# Designing a nanobody against a PIN domain protein

The target is a PIN domain-containing protein from the Bacteroidota/Chlorobiota group.

Target sequence: MTVLLDTNVLIDAAVVSRSYHGTAVRLIAAAERDTIDGLVAPTSIATCWYVAHEREDTDPRPLFDLLADVMRLAPMGRSPLRKALQNPGTDDFEDSYLAAAGTSASASAIATRNESDFVSTTLTPYHPLDLVEMLDE

Starting nanobody, numbered sequentially rather than by an antibody scheme: QLQLVESGGGLVQAGGSMRLSCAASGTFISNLMGWHRQAPGKQRELVAKILSRLAFYDDSVKGRFTISRDNTKNTVYLQMNSLKVEDTAVYYCAAEQPPRNEPDYWGQGTQVTVSS

Predicted structure:
Amino acid sequence: MTVLLDTNVLIDAAVVSRSYHGTAVRLIAAAERDTIDGLVAPTSIATCWYVAHEREDTDPRPLFDLLADVMRLAPMGRSPLRKALQNPGTDDFEDSYLAAAGTSASASAIATRNESDFVSTTLTPYHPLDLVEMLDE
Amino acid sequence: QLQLVESGGGLVQAGGSMRLSCAASGTFISNLMGWHRQAPGKQRELVAKILSRLAFYDDSVKGRFTISRDNTKNTVYLQMNSLKVEDTAVYYCAAEQPPRNEPDYWGQGTQVTVSS
């Protein structure tokens, strides 16, 4: 299963004080073990840097080094951009572009704490807790 | 199920070093393993945790403590350098099993005392 990780899942993994930190780290470890085909967007990495480093005073570079080894990057090129503009799927353009990029990279699912934001996209939303539980069966 | 046994605690002078070990029996690889500590009159607090090659530390120990794991021995280590009197506490090994976001299993704890 090819799973796109939402931006907040990356932030949760980077910042130890977040409620879903352990769950987020487990999803990345599942990608490392090839239990899922893990996918992240370049825009999510940039936002994670800003939140972790600038807002939380936390260095996310060890996380980014792992992501570079074990995750695929969703291409955020012209085609996903046009798809997001033509058929947003969500009320938030950043989320629409993220979903279109994930779909172009063969994602069928998105791990997100905001499942309702993605119900009208082509990605099946999973709450990270539910996804970890499914993978540990 | 999962049992955790700590070792390596004791008395050390400030500025010294100490290594704690936690042997786990049972399922190890998928667990988020960690060390917590409880000083007298305080609540138990996270010191460090590790899954895969990702290690996370409380700010009070960054640069001084290193957590590591050896999956072949089912063991987690805490290397404590540049110890301070305020590091004096009972140190507990902990494991978080899926799907929980908090420790499910605790060791008995090992006392670390740092004298000035």
């Amino acid at each position: 299963m090819t799973v796109l990780l939402d931006t907040n899942v990356l932030i949760d993994a980077a910042v130890v004080s977040r409620s879903y930190h352990g769950t987020a780290v487990r999803l990345i470890a599942a990608a490392e073990r090839d239990t899922i085909d893990g996918l992240v967007a370049p825009t999510s990495i940039a936002t994670c840097w800003y939140v972790a480093h600038e807002r939380e005073d936390t260095d996310p570079r060890p996380l980014f080094d792992l992501l570079a080894d074990v995750m695929r990057l969703a291409p955020m090129g012209r085609s996903p951009l046009r798809k997001a503009l033509q058929n947003p799927g969500t009320d938030d353009f950043e989320d629409s572009y993220l979903a279109a990029a994930g779909t172009s990279a063969s994602a069928s699912a998105i791990a997100t704490r905001n499942e309702s934001d993605f119900v009208s996209t082509t990605l099946t939303p999973y709450h990270p807790l539910d996804l970890v539980e499914m993978l540990d069966e | 199920q999962l049992q955790l046994v700590e070792s390596g605690g004791g008395l050390v002078q400030a500025g010294g070093s100490m290594r704690l070990s936690c042997a786990a029996s049972g399922t190890f690889i998928s667990n988020l393993m960690g060390w917590h500590r409880q000083a007298p009159g305080k609540q138990r607090e996270l010191v460090a945790k590790i899954l895969s090659r990702l290690a996370f530390y409380d700010d009070s120990v960054k640069g001084r403590f290193t957590i590591s794991r050896d999956n072949t021995k089912n063991t987690v280590y805490l290397q404590m350098n540049s110890l301070k009197v305020e590091d004096t506490a009972v140190y507990y090994c902990a494991a978080e099993q899926p799907p929980r976001n908090e420790p499910d299993y605790w060791g008995q704890g090992t006392q670390v005392t740092v004298s000035s």

Every structure and binding effect described here is predicted by computation, not measured.

1. What happens to binding if we go with F56T and P99Q? The binder's F56, in CDR2, rests against the target's V16, H21 and V25, while P99, in CDR3, grazes the target's L129, V132 and E133. Predicted binding gets weaker, so the starting sequence remains the working design. Q99 settles against the target's E133, but T56 no longer reaches the target's V25. Losing the large hydrophobic ring is a likely cause, though the two mutations are not separated.

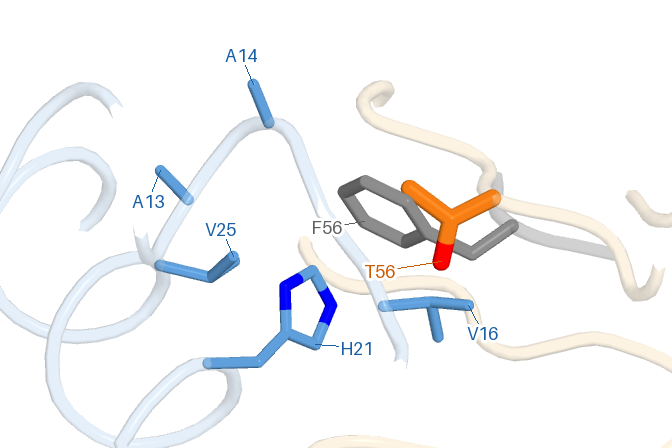
F56T beside the target's V16, H21 and V25, with the old side chain gray, the new one orange and target residues blue. Here and below, any dashes link polar atoms that lie close in one sampled model; the description keeps to bonds found in a majority of the models.

2. Would you expect K49V, L51G and E96K to loosen the binder's hold? K49 brushes the target's V16 and H21, L51 lies against its V25, R26 and A29, and E96 makes a backbone hydrogen bond to its R26. Yes, the predicted hold loosens greatly, and the mutations are dropped. No reliable bound arrangement emerges. Plausibly, glycine strips away hydrophobic packing and lysine brings a repelling charge near the target's R26.

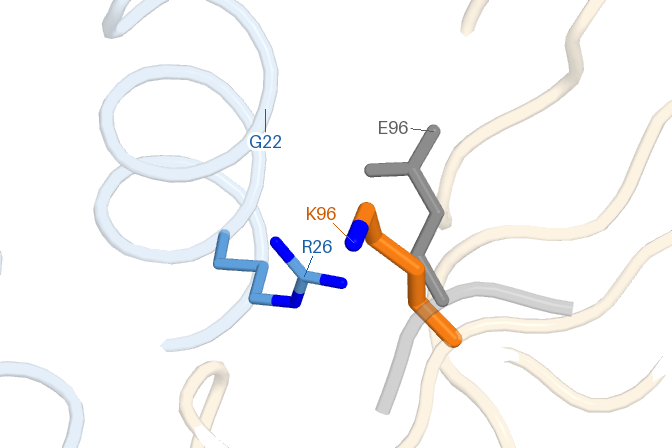
E96K, laid onto the earlier design's pose, near the target's G22 and R26.

3. Are N31T, Q97K and P98G expected to enhance or reduce affinity? N31, in CDR1, has no lasting contact; in CDR3, Q97 grazes the target's R26 and P98 leans on its R26 and D136. They are expected to enhance it greatly, and all three enter the working design. K97 and G98 both make backbone hydrogen bonds to the target's R26, replacing the one from E96, while T31 stays uninvolved. The binder's N101 shifts its hydrogen bonds from the target's T23 to the backbone of its V16 and R18. Exchanging rigid proline for flexible glycine may let the loop fit better.

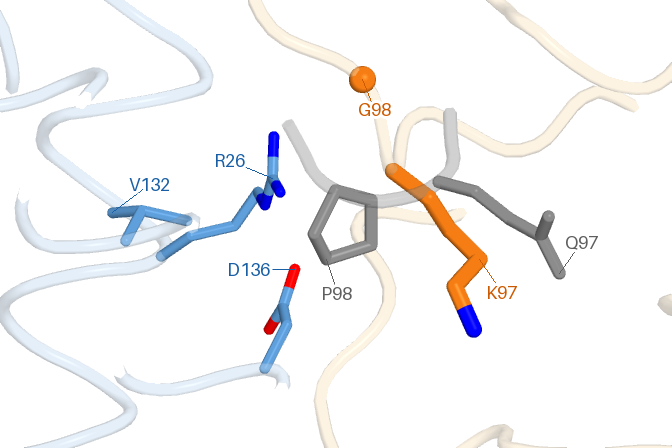
P98G and Q97K with the target's R26, V132 and D136.

4. How would you characterise the impact of R53H on the bound state? R53, in CDR2, forms salt bridges with the target's D65 and D69 and lies along its L66. The modelled bound state is strongly destabilised, so arginine stays. H53 makes no persistent contact. Histidine is shorter and mostly uncharged at neutral pH, which probably leaves it unable to engage this acidic patch.

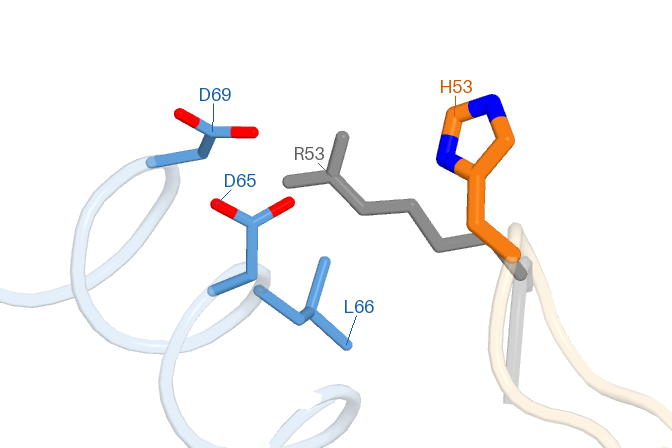
R53H with the target's D65, L66 and D69.

5. True or false: I29M, S30G and K49N would boost affinity? In CDR1, I29 rests on the target's R33 and S30 skims its R26 and R33; K49 brushes its V16 and H21. False; predicted affinity stays about level, and the working design is unchanged. All three new residues make only glancing contact. Among other shifts, the binder's E96 gains a salt bridge to the target's R26 while the binder's N101 loses its hydrogen bonds, so gains and losses may cancel.

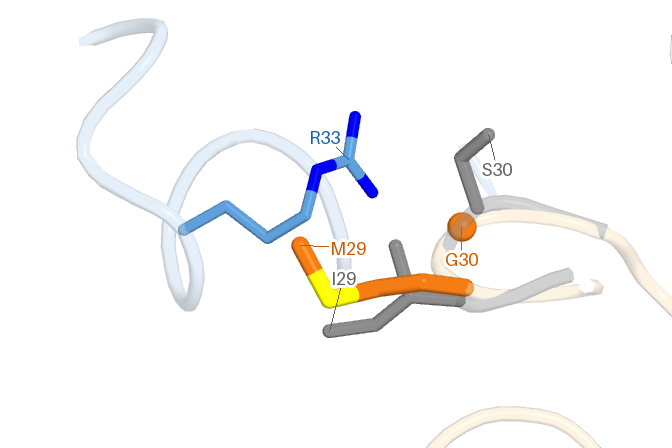
S30G and I29M beside the target's R33.

6. What happens to binding with I29F, R53N and F56Y? I29 contacts the target's R33, R53 pairs with its D65 and D69, and F56 covers its V16, H21 and V25. Predicted binding gets much weaker, and none is kept. The complex is too uncertain to read new contacts from. Losing the charge of R53 is a reasonable suspect after step 4, but the other mutations could contribute.

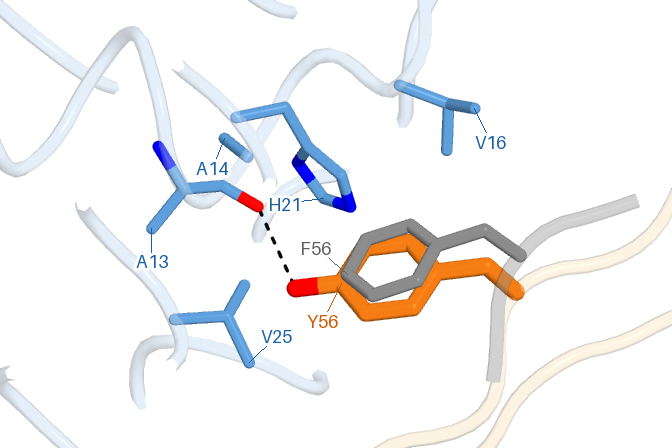
F56Y with the target's A13, A14, V16, H21 and V25.

7. Would you expect E96D and G98A to loosen the hold? E96 lightly touches the target's G22 and R26, and G98 makes a backbone hydrogen bond to that arginine. Yes, the computed hold loosens sharply, and both are discarded. D96 gains a backbone hydrogen bond to the target's R26, but A98 loses its own. The loop may need a shape that glycine adopts more easily than alanine or proline, though E96D could share the blame.

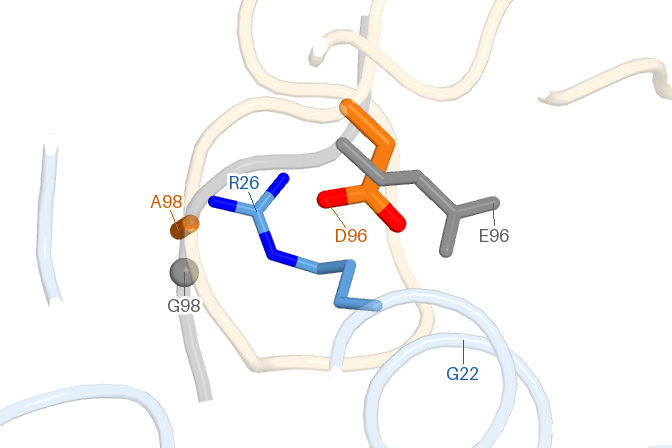
E96D and G98A near the target's G22 and R26.

8. Should A55T and N101L enhance affinity or reduce it? A55, in CDR2, has no stable contact, while N101 hydrogen-bonds to the backbone of the target's V16 and R18 and touches its S19 and H21. They are expected to enhance it, and both join the working design. T55 stays off the target, but L101 nestles against the target's Y20 and L129. The binder's S30, L32 and P99 also gain packing. Burying leucine against these hydrophobic side chains plausibly outweighs the lost hydrogen bonds, although an indirect effect of T55 is possible.

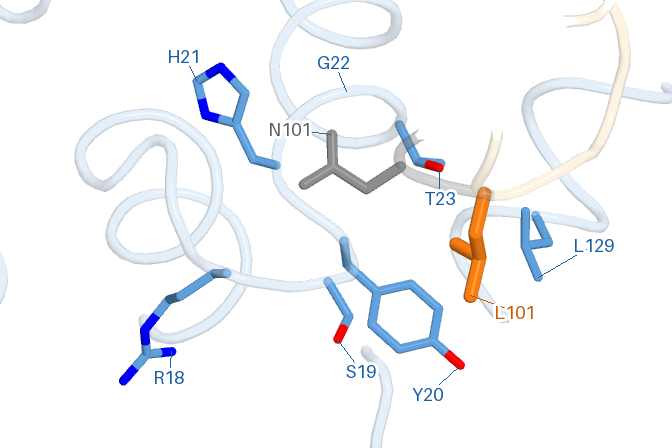
N101L among the target's R18, S19, Y20, H21 and L129.

9. How do F56Y and Y57R affect the bound state? F56 sits on the target's V16, H21 and V25, and its neighbour Y57 just reaches that same V16. The predicted bound state is much less stable, so neither carries forward. Y56 keeps the ring's contacts and adds a hydrogen bond to the backbone of the target's A13, while R57 finds no regular partner. These contacts do not explain so large a loss.

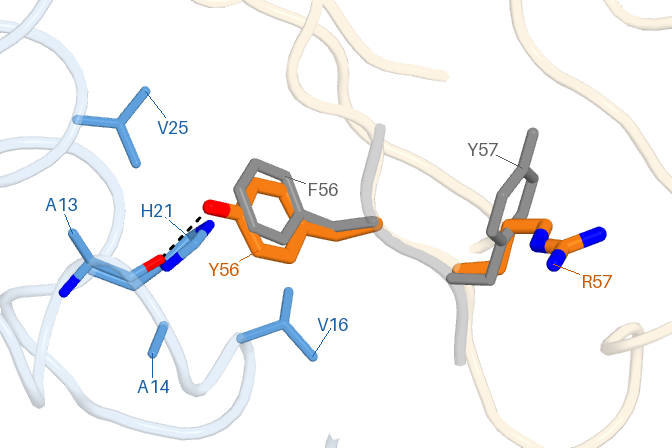
F56Y and Y57R with the target's A13, V16, H21 and V25.

10. True or false: L101Y would boost affinity? L101 lies against the target's Y20 and L129. False; predicted affinity falls steeply, and leucine stays. Y101 keeps both partners and adds the target's S19, so the contacts offer no clear explanation. Perhaps the larger, more polar ring fits this site less comfortably.

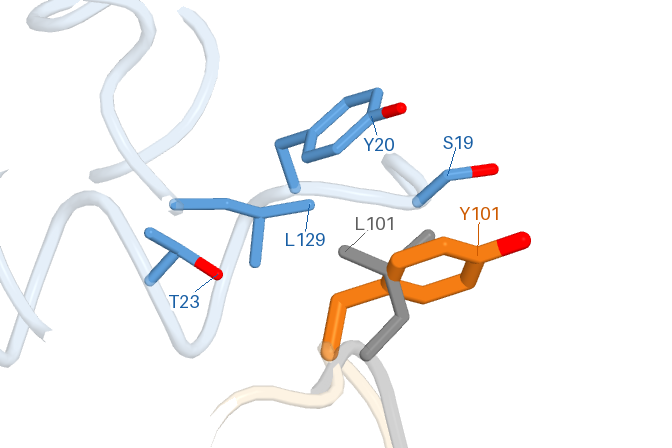
L101Y with the target's S19, Y20, T23 and L129.

11. What happens to binding if we make L32F, F56L and R100K? L32, in CDR1, presses on the target's G22 and R26, F56 covers its V16, H21 and V25, and R100 skims its T23, R26 and L129. Binding is predicted to weaken greatly, and the working design stands. The variant has no dependable placement on the target. Both hydrophobic swaps alter shape and could spoil a close fit, but no single mutation can be blamed.

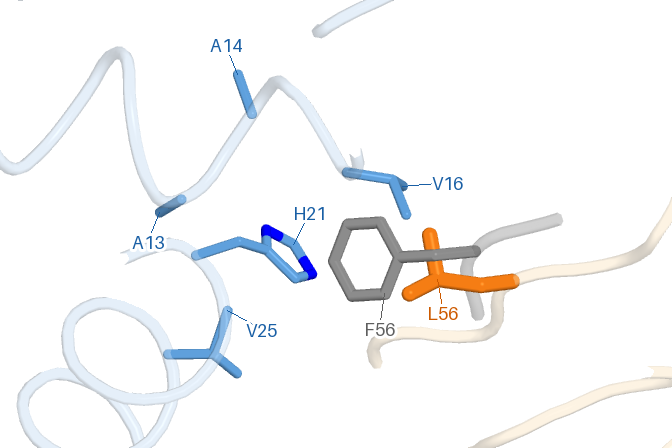
F56L beside the target's V16, H21 and V25.

12. Would you expect L51W, S52G and P99I to loosen the hold? L51 meets the target's V25, R26 and A29, S52 hydrogen-bonds to its E32, and P99 rests on its E133. Yes, the predicted hold is far looser, and all three are set aside. Without a trustworthy structure, the reasons are guesses: tryptophan may crowd the target helix, glycine lacks serine's hydroxyl, and removing proline could reshape CDR3.

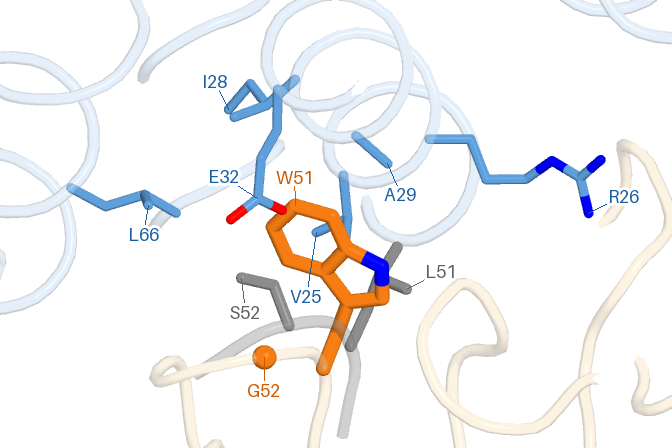
L51W and S52G with the target's V25, R26, A29 and E32.

13. Is S30W expected to enhance or reduce affinity? The small S30 side chain sits against the target's R33. It is expected to enhance it, and W30 enters the working design. Tryptophan spans the target's A29, E32 and R33. This lone mutation earns the credit, probably because its broad ring covers the alanine and the nonpolar stems of the two charged side chains.

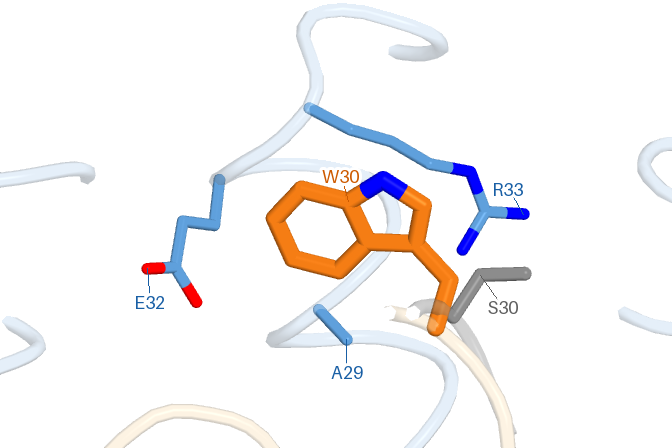
S30W with the target's A29, E32 and R33.

14. What does L32T do to the bound state? L32 lies against the target's G22 and R26. The modelled bound state is severely destabilised, so leucine is retained. No convincing complex is found for the variant. Because the target's G22 has no side chain, it may leave a hollow on the helix that leucine fills and the shorter, polar threonine cannot.

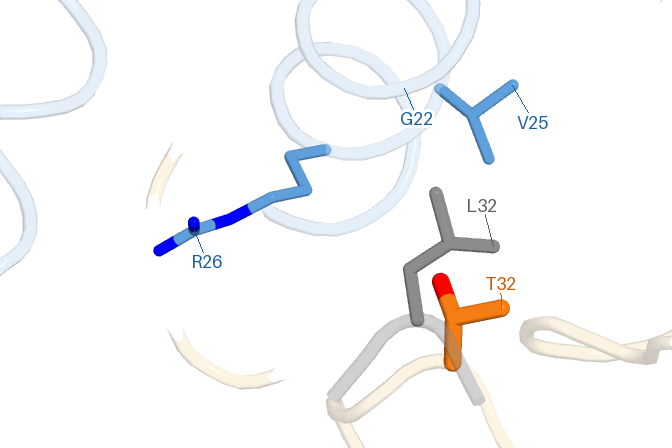
L32T near the target's G22, V25 and R26.

15. True or false: K97Q would raise affinity? K97 makes a backbone hydrogen bond to the target's R26. False; computed affinity is roughly unchanged, and the working design keeps K97. Glutamine makes the same bond, as suits an interaction through the backbone. Since this reverses one mutation from step 3, that gain more likely comes from P98G, though N31T is not ruled out.

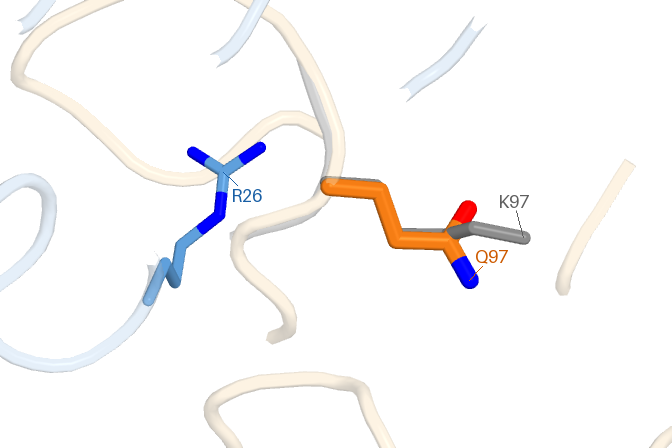
K97Q beside the target's R26.

16. What happens to binding with W30Y, L32F and L101S? W30 covers the target's A29, E32 and R33, L32 meets its G22 and R26, and L101 its Y20 and L129. Predicted binding gets far weaker, and none is adopted. Y30 retains only the target's R33, F32 shifts to its G22 and V25, and S101 trades hydrophobic packing for a hydrogen bond to its G22 backbone. Reduced coverage at binder positions 30 and 101 probably contributes, as may the altered fit at 32.

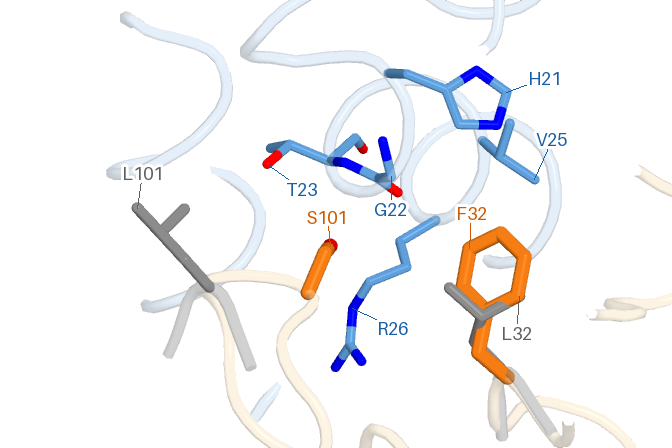
L101S and L32F, with the old binder laid onto the new pose, near the target's G22, V25 and R26.

17. Would you expect F56Y alone to loosen the hold? F56 rests on the target's V16, H21 and V25. Yes, the predicted hold loosens greatly, and phenylalanine stays. Y56 keeps those partners, reaches the target's A13 and A14, and hydrogen-bonds to its A13 backbone, so lost contacts are not the explanation. The added hydroxyl may cost more in crowding or in shedding water than its bond repays.

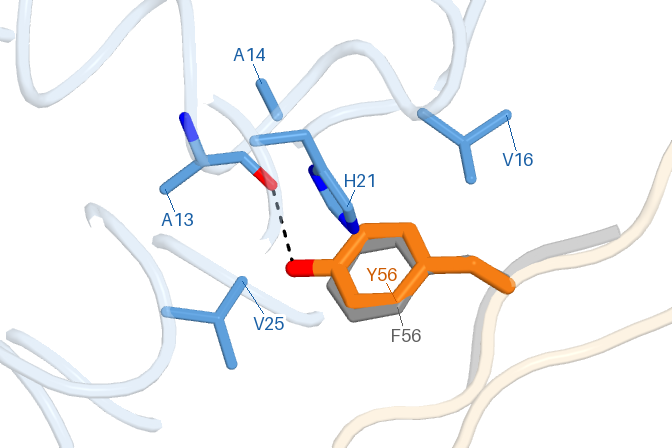
F56Y among the target's A13, A14, V16, H21 and V25.

18. Are W30Y, L32V and L101I expected to enhance or reduce affinity? W30 spans the target's A29, E32 and R33, L32 touches its G22 and R26, and L101 its Y20 and L129. They are expected to reduce it greatly, and the working design is unchanged. The binder cannot be placed with any certainty. Each swap preserves chemical class, so shape probably matters: tyrosine is smaller than tryptophan, and valine and isoleucine branch closer to the backbone than leucine.

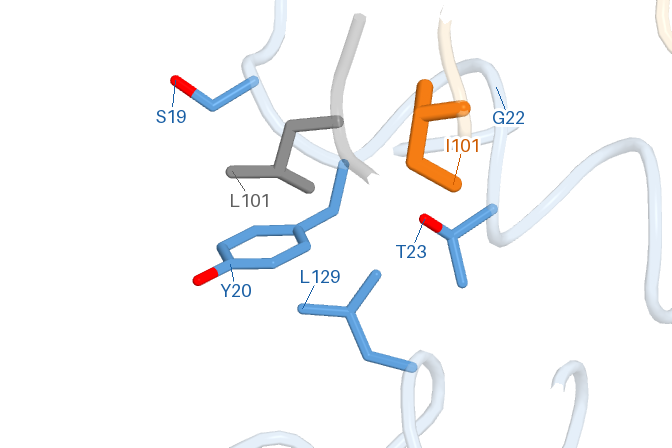
L101I with the target's S19, Y20, T23 and L129.

The best design overall carries S30W, N31T, A55T, Q97K, P98G and N101L. It is predicted to bind far better than the start, with a confidently modelled interface.

Final sequence: QLQLVESGGGLVQAGGSMRLSCAASGTFIWTLMGWHRQAPGKQRELVAKILSRLTFYDDSVKGRFTISRDNTKNTVYLQMNSLKVEDTAVYYCAAEKGPRLEPDYWGQGTQVTVSS

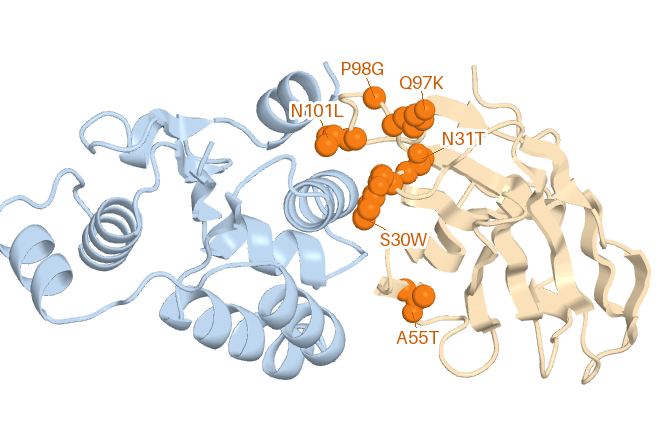
The whole final complex, with the target pale blue, the binder pale orange and side chains that differ from the start as orange spheres.

The predictions favor a binder that covers the target helix from H21 to R33 with well-fitted hydrophobic side chains: a broad tryptophan at binder position 30, leucines at 32 and 51, and phenylalanine at 56. On the flanks, the binder's L101 meets the target's Y20 and L129, and the binder's L54 meets the target's P62, L63 and L66.

They also favor a few polar anchors. The binder's long, positive R53 pairs with the target's D65 and D69, and the binder's S52 hydrogen-bonds to the target's E32. CDR3 holds the target's R26 through backbone bonds at positions 97 and 98, with either lysine or glutamine at 97 and, apparently, glycine at 98.

The clearest things to avoid are histidine at 53, threonine at 32 and tyrosine at 56 or 101, each of which sharply weakens predicted binding by itself. The case against changing L51, S52 or G98 is less direct, because those mutations come in groups. Extra contacts do not guarantee a better prediction against this target, where the size and shape of each side chain appear to matter more.